# Antibody contacts on an acidic bacterial carrier domain

The site on this bacterial carrier domain-containing protein mixes carboxylates with aliphatic side chains along a short strand and its neighbouring helices. A binder must cover the nonpolar surface while compensating the charged groups for the water they lose. Here the binder is an antibody Fv. All structures and binding outcomes are computed predictions, not measurements.

Target sequence: MTAPSADILRNDVDEIIRRIRPDFKGEIKDADRLREDIGLDSLHAMELLSAVTEKYELDVDIEEVQEVKTVGDVVNFLTTTMG

Starting Fv: VH: EVQLVESGGGLVQPGGSLRLSCAASGFTRPVRSIHWVRQAPGKGLEWVAYINFNKGKTSYADSVKGRFTISADTSKNTAYLQMNSLRAEDTAVYYCARLVLEGKGPLLVHYWGQGTLVTVSS VL: DIQMTQSPSSLSASVGDRVTITCRASQSVDYLLAWYQQKPGKAPKLLIYSAISLQSGVPSRFSGSRSGTDFTLTISSLQPEDFATYYCQQFYSLPYTFGQGTKVEIK

Backbone model:
């Protein structure tokens, strides 16, 4: 399996966040919470996970969405699911 | 093609037991969770139970807790619902279902099986 | 547990009528609500996901909206094939509870 590195996955996640919230300014950090810090509601969060899972041809169960709270959590989820 | 197929329904007496199966096929990755939903004749939908295959996390509706046990065989992509101490009010069509995000944008897809009938009657 | 209160329990309408069905959540479920159509003897069919988004293949006469904890399914021009029972379901937290259902009858 030729899964992308965590750095590549993080860059992809950042790009999608910027697309969903083009008005967000500043550096995106692993510890940033998707809702409280980036300002993504649950619809935005589902859109984020759908976009990354479409790119890597993954499925996401809705229960898994609720466990993902930070930018780092998204990358960890992708790494674990593809590993 | 993506499918969920329930089996194991039938006629059973009160106090009896029955085991339902939900076999999943056609998904691009192994299924990690399954829900059971039931519908009594002429009544509405009632959520029954949930299992996460990998974590073993389970949850049950109060109406079945202590009597029903949900389990999974990850290697067969199959969930099971063991129903014990059955009562007349457990008579229903039992569906298995999966909620998954697929495709682009905020798309939520619900997969449902065809249902299997459980009748609890003397 | 989050209770979903659906209204009305039944309605009769003519072809071409605008039909509105509501669900109220006992607490916030954000946008994590789905609407289903169910015909006799069949499994439920997803119409609207995430409260407002139309599922692929569903006619555009169906729409969903949200105002706080109040959710609405609208059929803009009722068709004969829309005779069915409609359910909402929240998937914000387990147990993922359903509304009681709304039976729509065509006059």
């Amino acid at each position: 399996m030729t899964a992308p590195s965590a750095d590549i996955l993080r860059n992809d996640v950042d790009e999608i966040i910027r697309r969903i919230r083009p008005d967000f300014k500043g550096e995106i950090k692993d510890a940033d919470r998707l809702r409280e810090d980036i300002g993504l509601d649950s619809l935005h969060a589902m859109e984020l996970l759908s976009a990354v899972t479409e790119k890597y041809e993954l499925d996401v169960d809705i229960e898994e969405v609720q466990e993902v709270k930070t930018v780092g959590d998204v990358v960890n989820f992708l790494t674990t699911t593809m590993g | 093609e993506v499918q969920l197929v329930e089996s194991g329904g039938g006629l059973v007496q009160p106090g009896g037991s029955l085991r339902l199966s939900c076999a999943a096929s056609g998904f691009t990755r192994p299924v990690r969770s399954i829900h059971w939903v039931r519908q009594a004749p002429g009544k509405g939908l009632e959520w029954v139970a949930y299992i996460n295959f990998n974590k073993g996390k389970t949850s049950y509706a109060d109406s079945v807790k202590g009597r029903f046990t949900i389990s999974a065989d990850t290697s067969k992509n199959t969930a099971y619902l063991q129903m014990n101490s059955l009562r007349a009010e457990d008579t229903a069509v039992y569906y298995c279902a999966r909620l998954v995000l697929e495709g682009k944008g905020p798309l939520l897809v619900h997969y449902w099986g065809q249902g299997t009938l459980v009748t609890v009657s003397s | 547990d989050i209770q979903m209160t659906q209204s009305p329990s039944s309605l009769s309408a003519s072809v071409g009528d605008r039909v509105t069905i509501t669900c109220r959540a006992s607490q916030s479920v954000d946008y994590l609500l789905a609407w289903y159509q169910q015909k006799p003897g069949k499994a439920p069919k997803l119409l609207i996901y995430s409260a407002i988004s139309l599922q692929s293949g569903v006619p555009s006469r169906f729409s969903g909206s949200r105002s706080g904890t109040d959710f609405t399914l609208t059929i803009s021009s009722l068709q004969p094939e829309d005779f069915a029972t409609y359910y909402c379901q929240q998937f914000y937290s387990l147990p993922y509870t359903f509304g009681q259902g709304t039976k729509v009858e065509i006059k």

Numbering runs sequentially along each chain, without an antibody scheme. Each round modifies the running best and is compared with it.

## The heavy-chain CDR3 and light-chain CDR1

In round 1, heavy-chain G103I with light-chain L32I is expected to lower affinity. Heavy-chain Ile103 rests against target Glu57 and Leu58, but light-chain Ile32 only grazes target Ser42, which the leucine covered. That loss, or reduced loop flexibility without glycine, may outweigh the added packing.

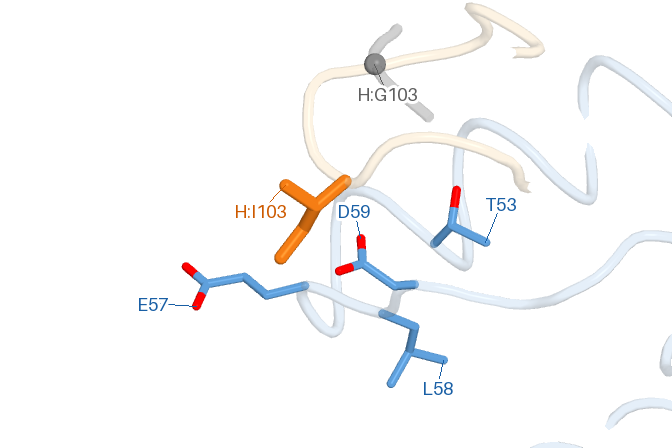
Heavy-chain G103I near target Glu57 and Leu58, with the old binder overlaid on the new pose (old side chain gray, new orange, target blue). In every panel, a dashed line is a polar contact in that particular model; the text follows the consensus of the predictions, so the two can differ.

In round 2, heavy-chain L99F and K104R with light-chain L32D appear beneficial to predicted binding and are carried forward. Heavy-chain Arg104 forms a salt bridge to target Asp59, whereas the lysine had no stable partner. Light-chain Asp32 replaces packing against target Ser42 with a hydrogen bond, which suits a hydroxyl. Heavy-chain Phe99 keeps the backbone bond to target Ile62, here without the leucine's packing. The polar additions plausibly help, although neither is isolated.

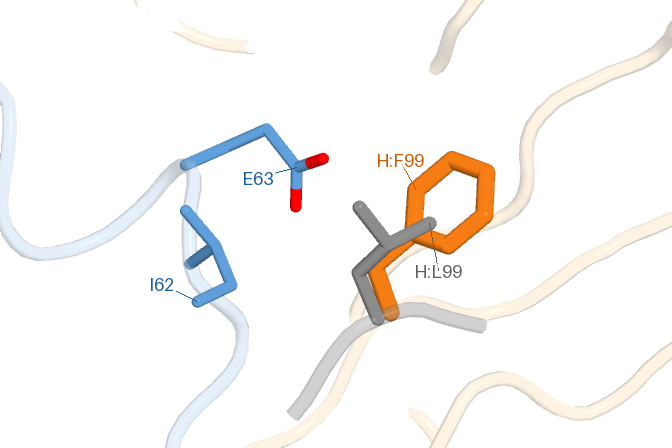
Heavy-chain L99F beside target Ile62 and Glu63.

Were the binder to take on round 3's heavy-chain F99L and E102G and light-chain I52T, the predicted result would be weaker binding. Heavy-chain Leu99 regains packing with target Ile62, and heavy-chain Gly102 removes a like charge near target Asp59. However, light-chain Thr52 largely gives up the isoleucine's hydrophobic contact with target Leu43, a possible source of the loss.

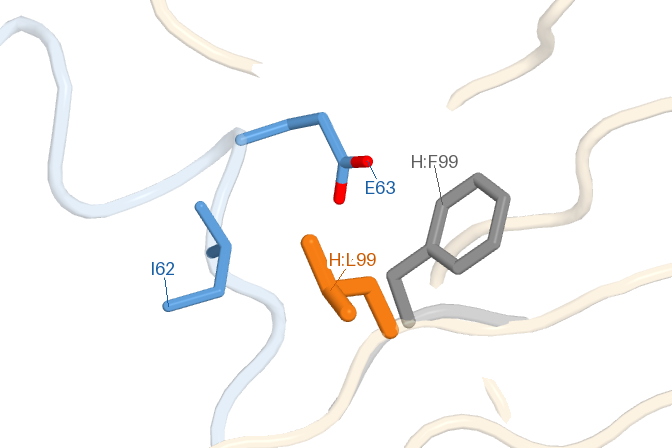
Heavy-chain F99L beside target Ile62 and Glu63.

With heavy-chain L107N and light-chain D30L in round 4, predicted affinity decreases sharply. No reliable complex emerges, so only the former contacts can be read. Heavy-chain Leu107 lay against target Ser50, while light-chain Asp30 paired with target Arg35 and hydrogen-bonded to Ser42, roles a leucine side chain cannot fill.

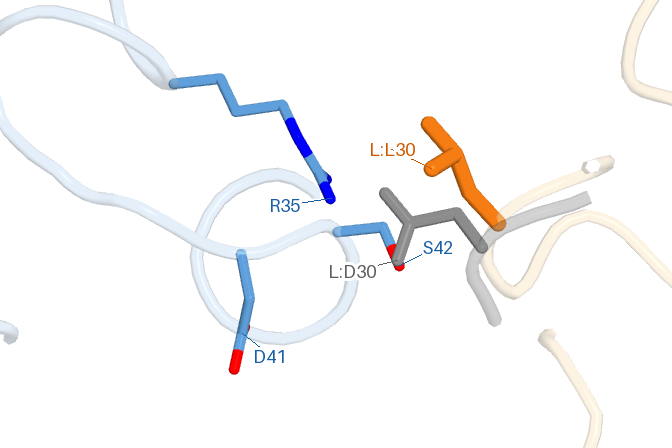
Light-chain D30L with target Arg35, Asp41 and Ser42.

## Around the target's Asp61 and Glu63

In round 5, heavy-chain S33G with L107I is expected to raise affinity, and both join the running best. Heavy-chain Gly33 loses the serine's side-chain hydrogen bonds but keeps its backbone bond to target Asp61, and heavy-chain Ile107 still meets target Ser50. Heavy-chain Arg29 gains a salt bridge to target Asp59, and light-chain Tyr96 a hydrogen bond to target Glu63, suggesting that the loops settle differently.

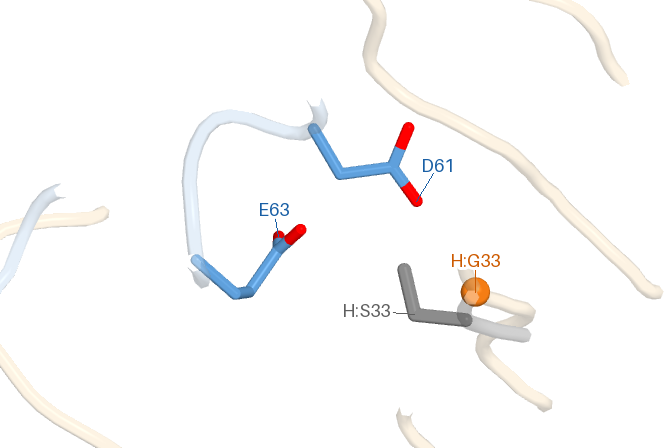
Heavy-chain S33G beside target Asp61 and Glu63.

In round 6, heavy-chain F99Y with light-chain Y31L and Y96W appears detrimental to modelled binding. Heavy-chain Tyr99 stays against target Ile62. Light-chain Leu31 keeps target Leu43 but loses Asp41, and light-chain Trp96 forfeits the hydrogen bonds to target Glu63 and Gln66, probably for want of a hydroxyl.

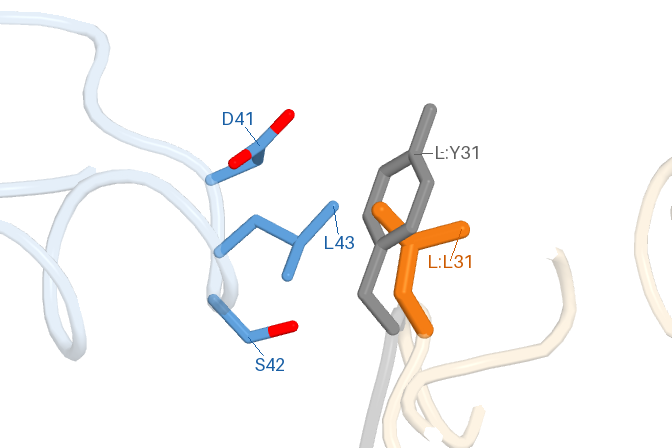
Light-chain Y31L beside target Asp41, Ser42 and Leu43.

Adopting round 7's heavy-chain G33E and E102K and light-chain S50F would bring a large predicted loss of binding. Heavy-chain Lys102 turns a repulsion with target Asp59 into a salt bridge, and light-chain Phe50 covers target Leu43 and Met46. Heavy-chain Glu33, though it bonds to the target backbone, puts a carboxylate beside target Asp61 and Glu64, which may override those gains.

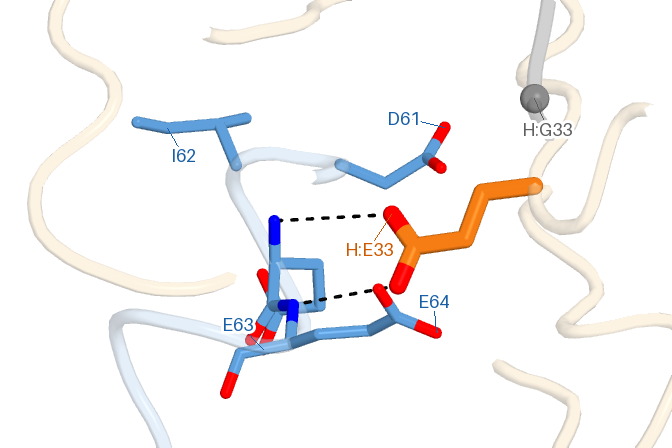
Heavy-chain G33E among target Asp61, Glu63 and Glu64.

For round 8's heavy-chain R32K and V100D variant, computed affinity falls steeply. Heavy-chain Lys32 bonds to the backbone of target Asp59 instead of pairing with Glu64. Heavy-chain Asp100 lies against target Val60 and Asp61, whereas the valine met Asp59, and heavy-chain His35 loses target Glu63. A lost salt bridge and an added acid both seem ill-suited to this surface.

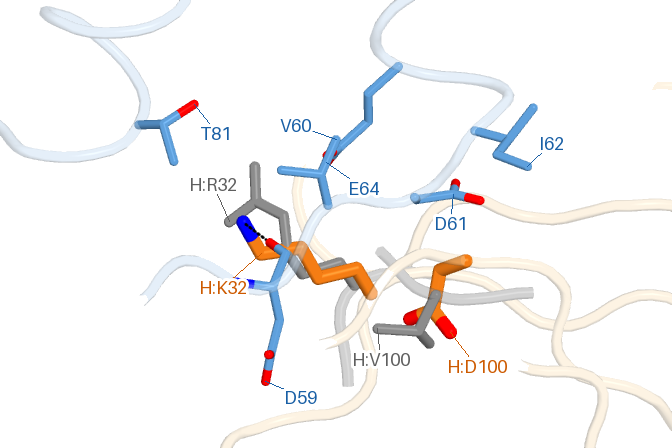
Heavy-chain R32K and V100D with target Asp59, Val60, Asp61 and Glu64.

## The light-chain flank

In round 9, light-chain D32G with S50I is expected to lower affinity greatly. Light-chain Ile50 packs against target Leu43 and Met46, which the serine hardly reached, but light-chain Gly32 loses the hydrogen bond to target Ser42. Either that bond matters or bulk at light-chain position 50 is unwelcome, as round 7 also allows.

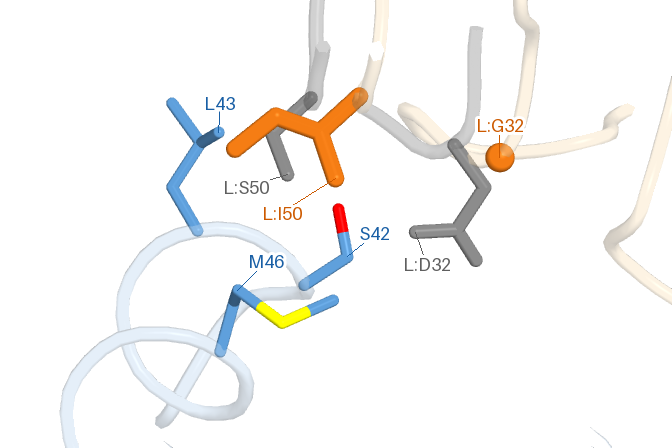
Light-chain S50I and D32G near target Ser42, Leu43 and Met46.

In round 10, light-chain V29I with Y92D appears inconsequential for predicted binding, and the running best stands. Before and after, light-chain residue 29 has no lasting target contact and residue 92 only brushes target Gln66.

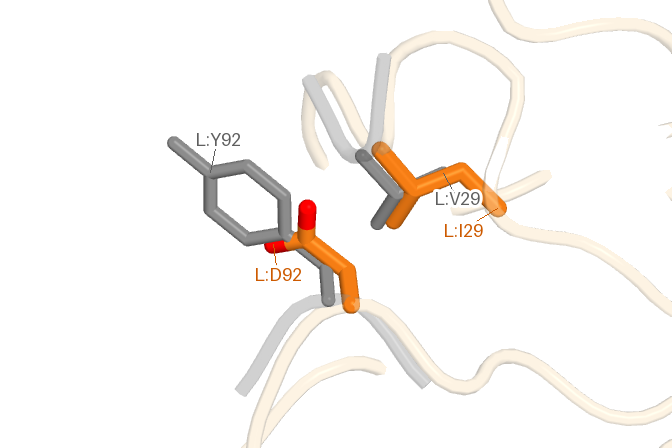
Light-chain Y92D and V29I, with no target residue close enough to draw.

Were the binder to take on heavy-chain G103D and light-chain D30L and Y96F in round 11, predicted binding would be far weaker. The placement is too uncertain to assign new contacts. The changes remove light-chain groups that bonded to target Arg35, Ser42, Glu63 and Gln66, and add an acid where heavy-chain Gly103 paired with the backbone of target Leu58. Round 4 shares light-chain D30L, which implicates it without proof.

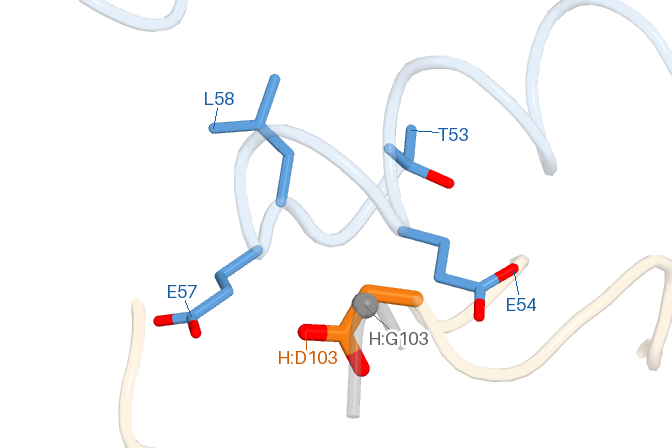
Heavy-chain G103D with target Glu54, Glu57 and Leu58.

## The target strand and adjoining helices

With heavy-chain Y50G and E102R in round 12, predicted affinity decreases greatly. Heavy-chain Arg102 gains a salt bridge to target Asp59, but heavy-chain Arg29 loses its own, so the pairing may merely change hands. Heavy-chain Gly50 also lacks the ring that lay against target Glu63.

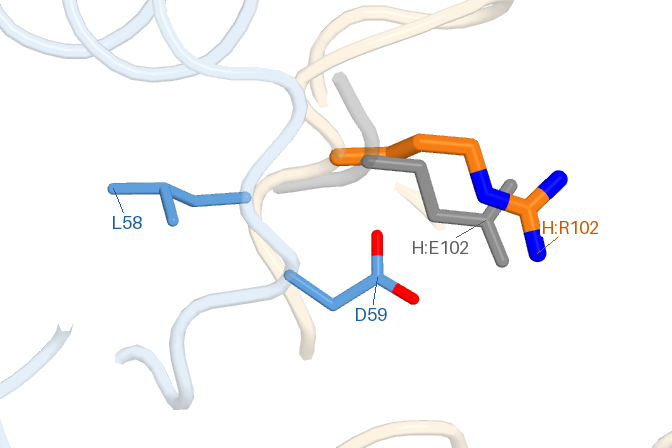
Heavy-chain E102R beside target Leu58 and Asp59.

In round 13, heavy-chain L101F with light-chain Y96V is expected to lower affinity sharply. Heavy-chain Phe101 keeps the backbone bond to target Val60 and contact with Leu49, trading Thr53 for Met46 and Ile62. Light-chain Val96 loses target Glu63 and Gln66, the likelier cost, although the larger heavy-chain residue may contribute.

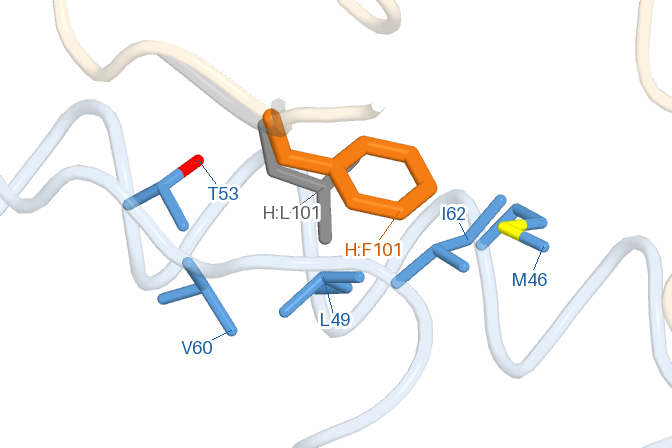
Heavy-chain L101F among target Met46, Leu49, Val60 and Ile62.

In round 14, heavy-chain I34M and I107Q with light-chain Y92D appear beneficial to computed binding and are retained. Heavy-chain residue 34 remains without a stable target contact, heavy-chain Gln107 gives up target Ser50, and light-chain residue 92 still only skims target Gln66. The contacts do not explain the gain.

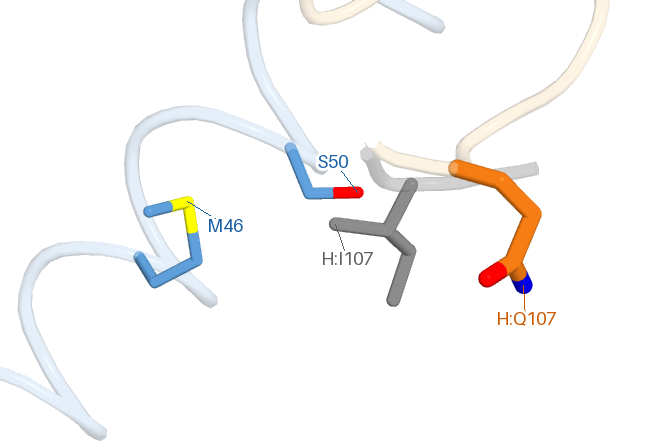
Heavy-chain I107Q near target Met46 and Ser50.

Taking on round 15's heavy-chain R98H and Q107I and light-chain F91Y would weaken predicted binding. Heavy-chain Ile107 recovers target Ser50, but heavy-chain His98 loses the salt bridge to target Asp61, and light-chain Tyr91 scarcely reaches target Ile62. Heavy-chain His35 also releases target Glu63, so poorer pairing of these acids may be responsible.

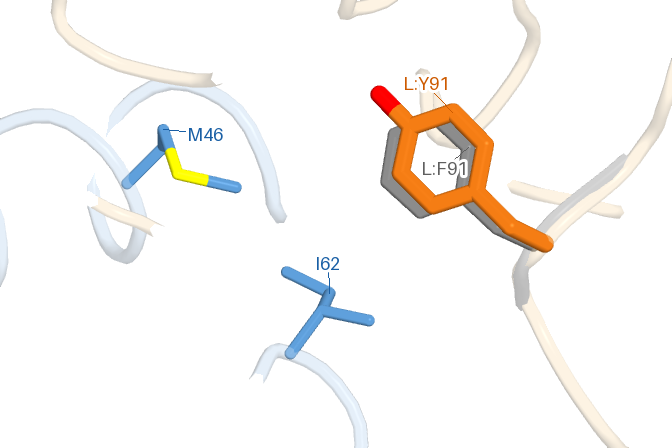
Light-chain F91Y near target Met46 and Ile62.

With heavy-chain H35Y and R98H and light-chain F91Y in round 16, predicted affinity is roughly maintained, and the changes are not kept. The salt bridge to target Asp61 again disappears, but heavy-chain Tyr35 hydrogen-bonds to that acid, whereas the histidine engaged target Glu63. Light-chain Tyr91 retains packing with target Ile62. These contacts may compensate for the missing arginine.

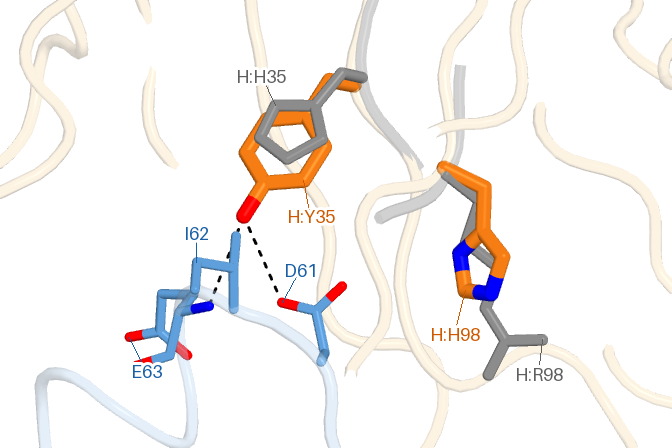
Heavy-chain H35Y and R98H beside target Asp61, Ile62 and Glu63.

## The whole interface

The overall best is the round 14 design, carrying heavy-chain S33G, I34M, L99F, K104R and L107Q and light-chain L32D and Y92D. It is predicted to bind far better than the start, with moderate confidence in its interface.

Final Fv: VH: EVQLVESGGGLVQPGGSLRLSCAASGFTRPVRGMHWVRQAPGKGLEWVAYINFNKGKTSYADSVKGRFTISADTSKNTAYLQMNSLRAEDTAVYYCARFVLEGRGPQLVHYWGQGTLVTVSS VL: DIQMTQSPSSLSASVGDRVTITCRASQSVDYDLAWYQQKPGKAPKLLIYSAISLQSGVPSRFSGSRSGTDFTLTISSLQPEDFATYYCQQFDSLPYTFGQGTKVEIK

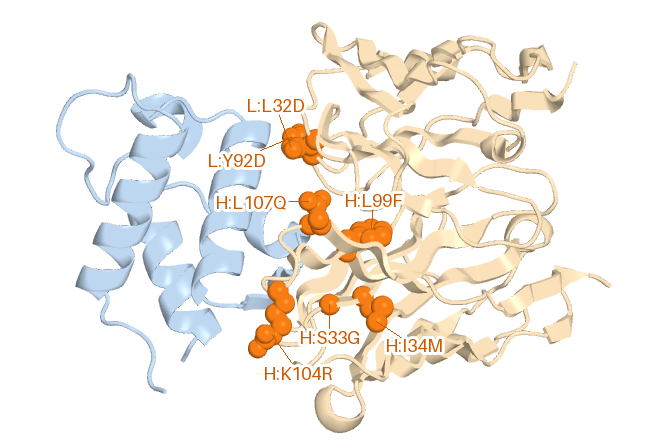
The final complex, with the target pale blue, the binder pale orange and side chains that differ from the start as orange spheres.

The predictions favor a heavy-chain CDR3 whose Phe99, Leu101 and Gly103 pair through their backbones with target Ile62, Val60 and Leu58, with that heavy-chain leucine also covering target Met46 and Leu49. Around it, basic heavy-chain residues meet target acids: Arg32 with Glu64, Arg98 with Asp61, Arg104 with Glu57, and Lys55 and Lys57 with Glu67. Target Glu63 suits rings and hydrogen-bond donors, supplied by heavy-chain His35 and Tyr50 and light-chain Tyr96. Near target Arg35 and Ser42 the preference turns to aspartates at light-chain positions 30 and 32, with light-chain Tyr31 and Ile52 covering target Leu43.

Because the changes come in groups, individual preferences remain inferences. The predictions favor avoiding acids at heavy-chain positions 33, 100 and 103, bulk at light-chain position 50, and loss of light-chain Asp30 or Tyr96. Charge matching alone seems insufficient, since a new salt bridge from heavy-chain position 102 rescues neither variant that has it.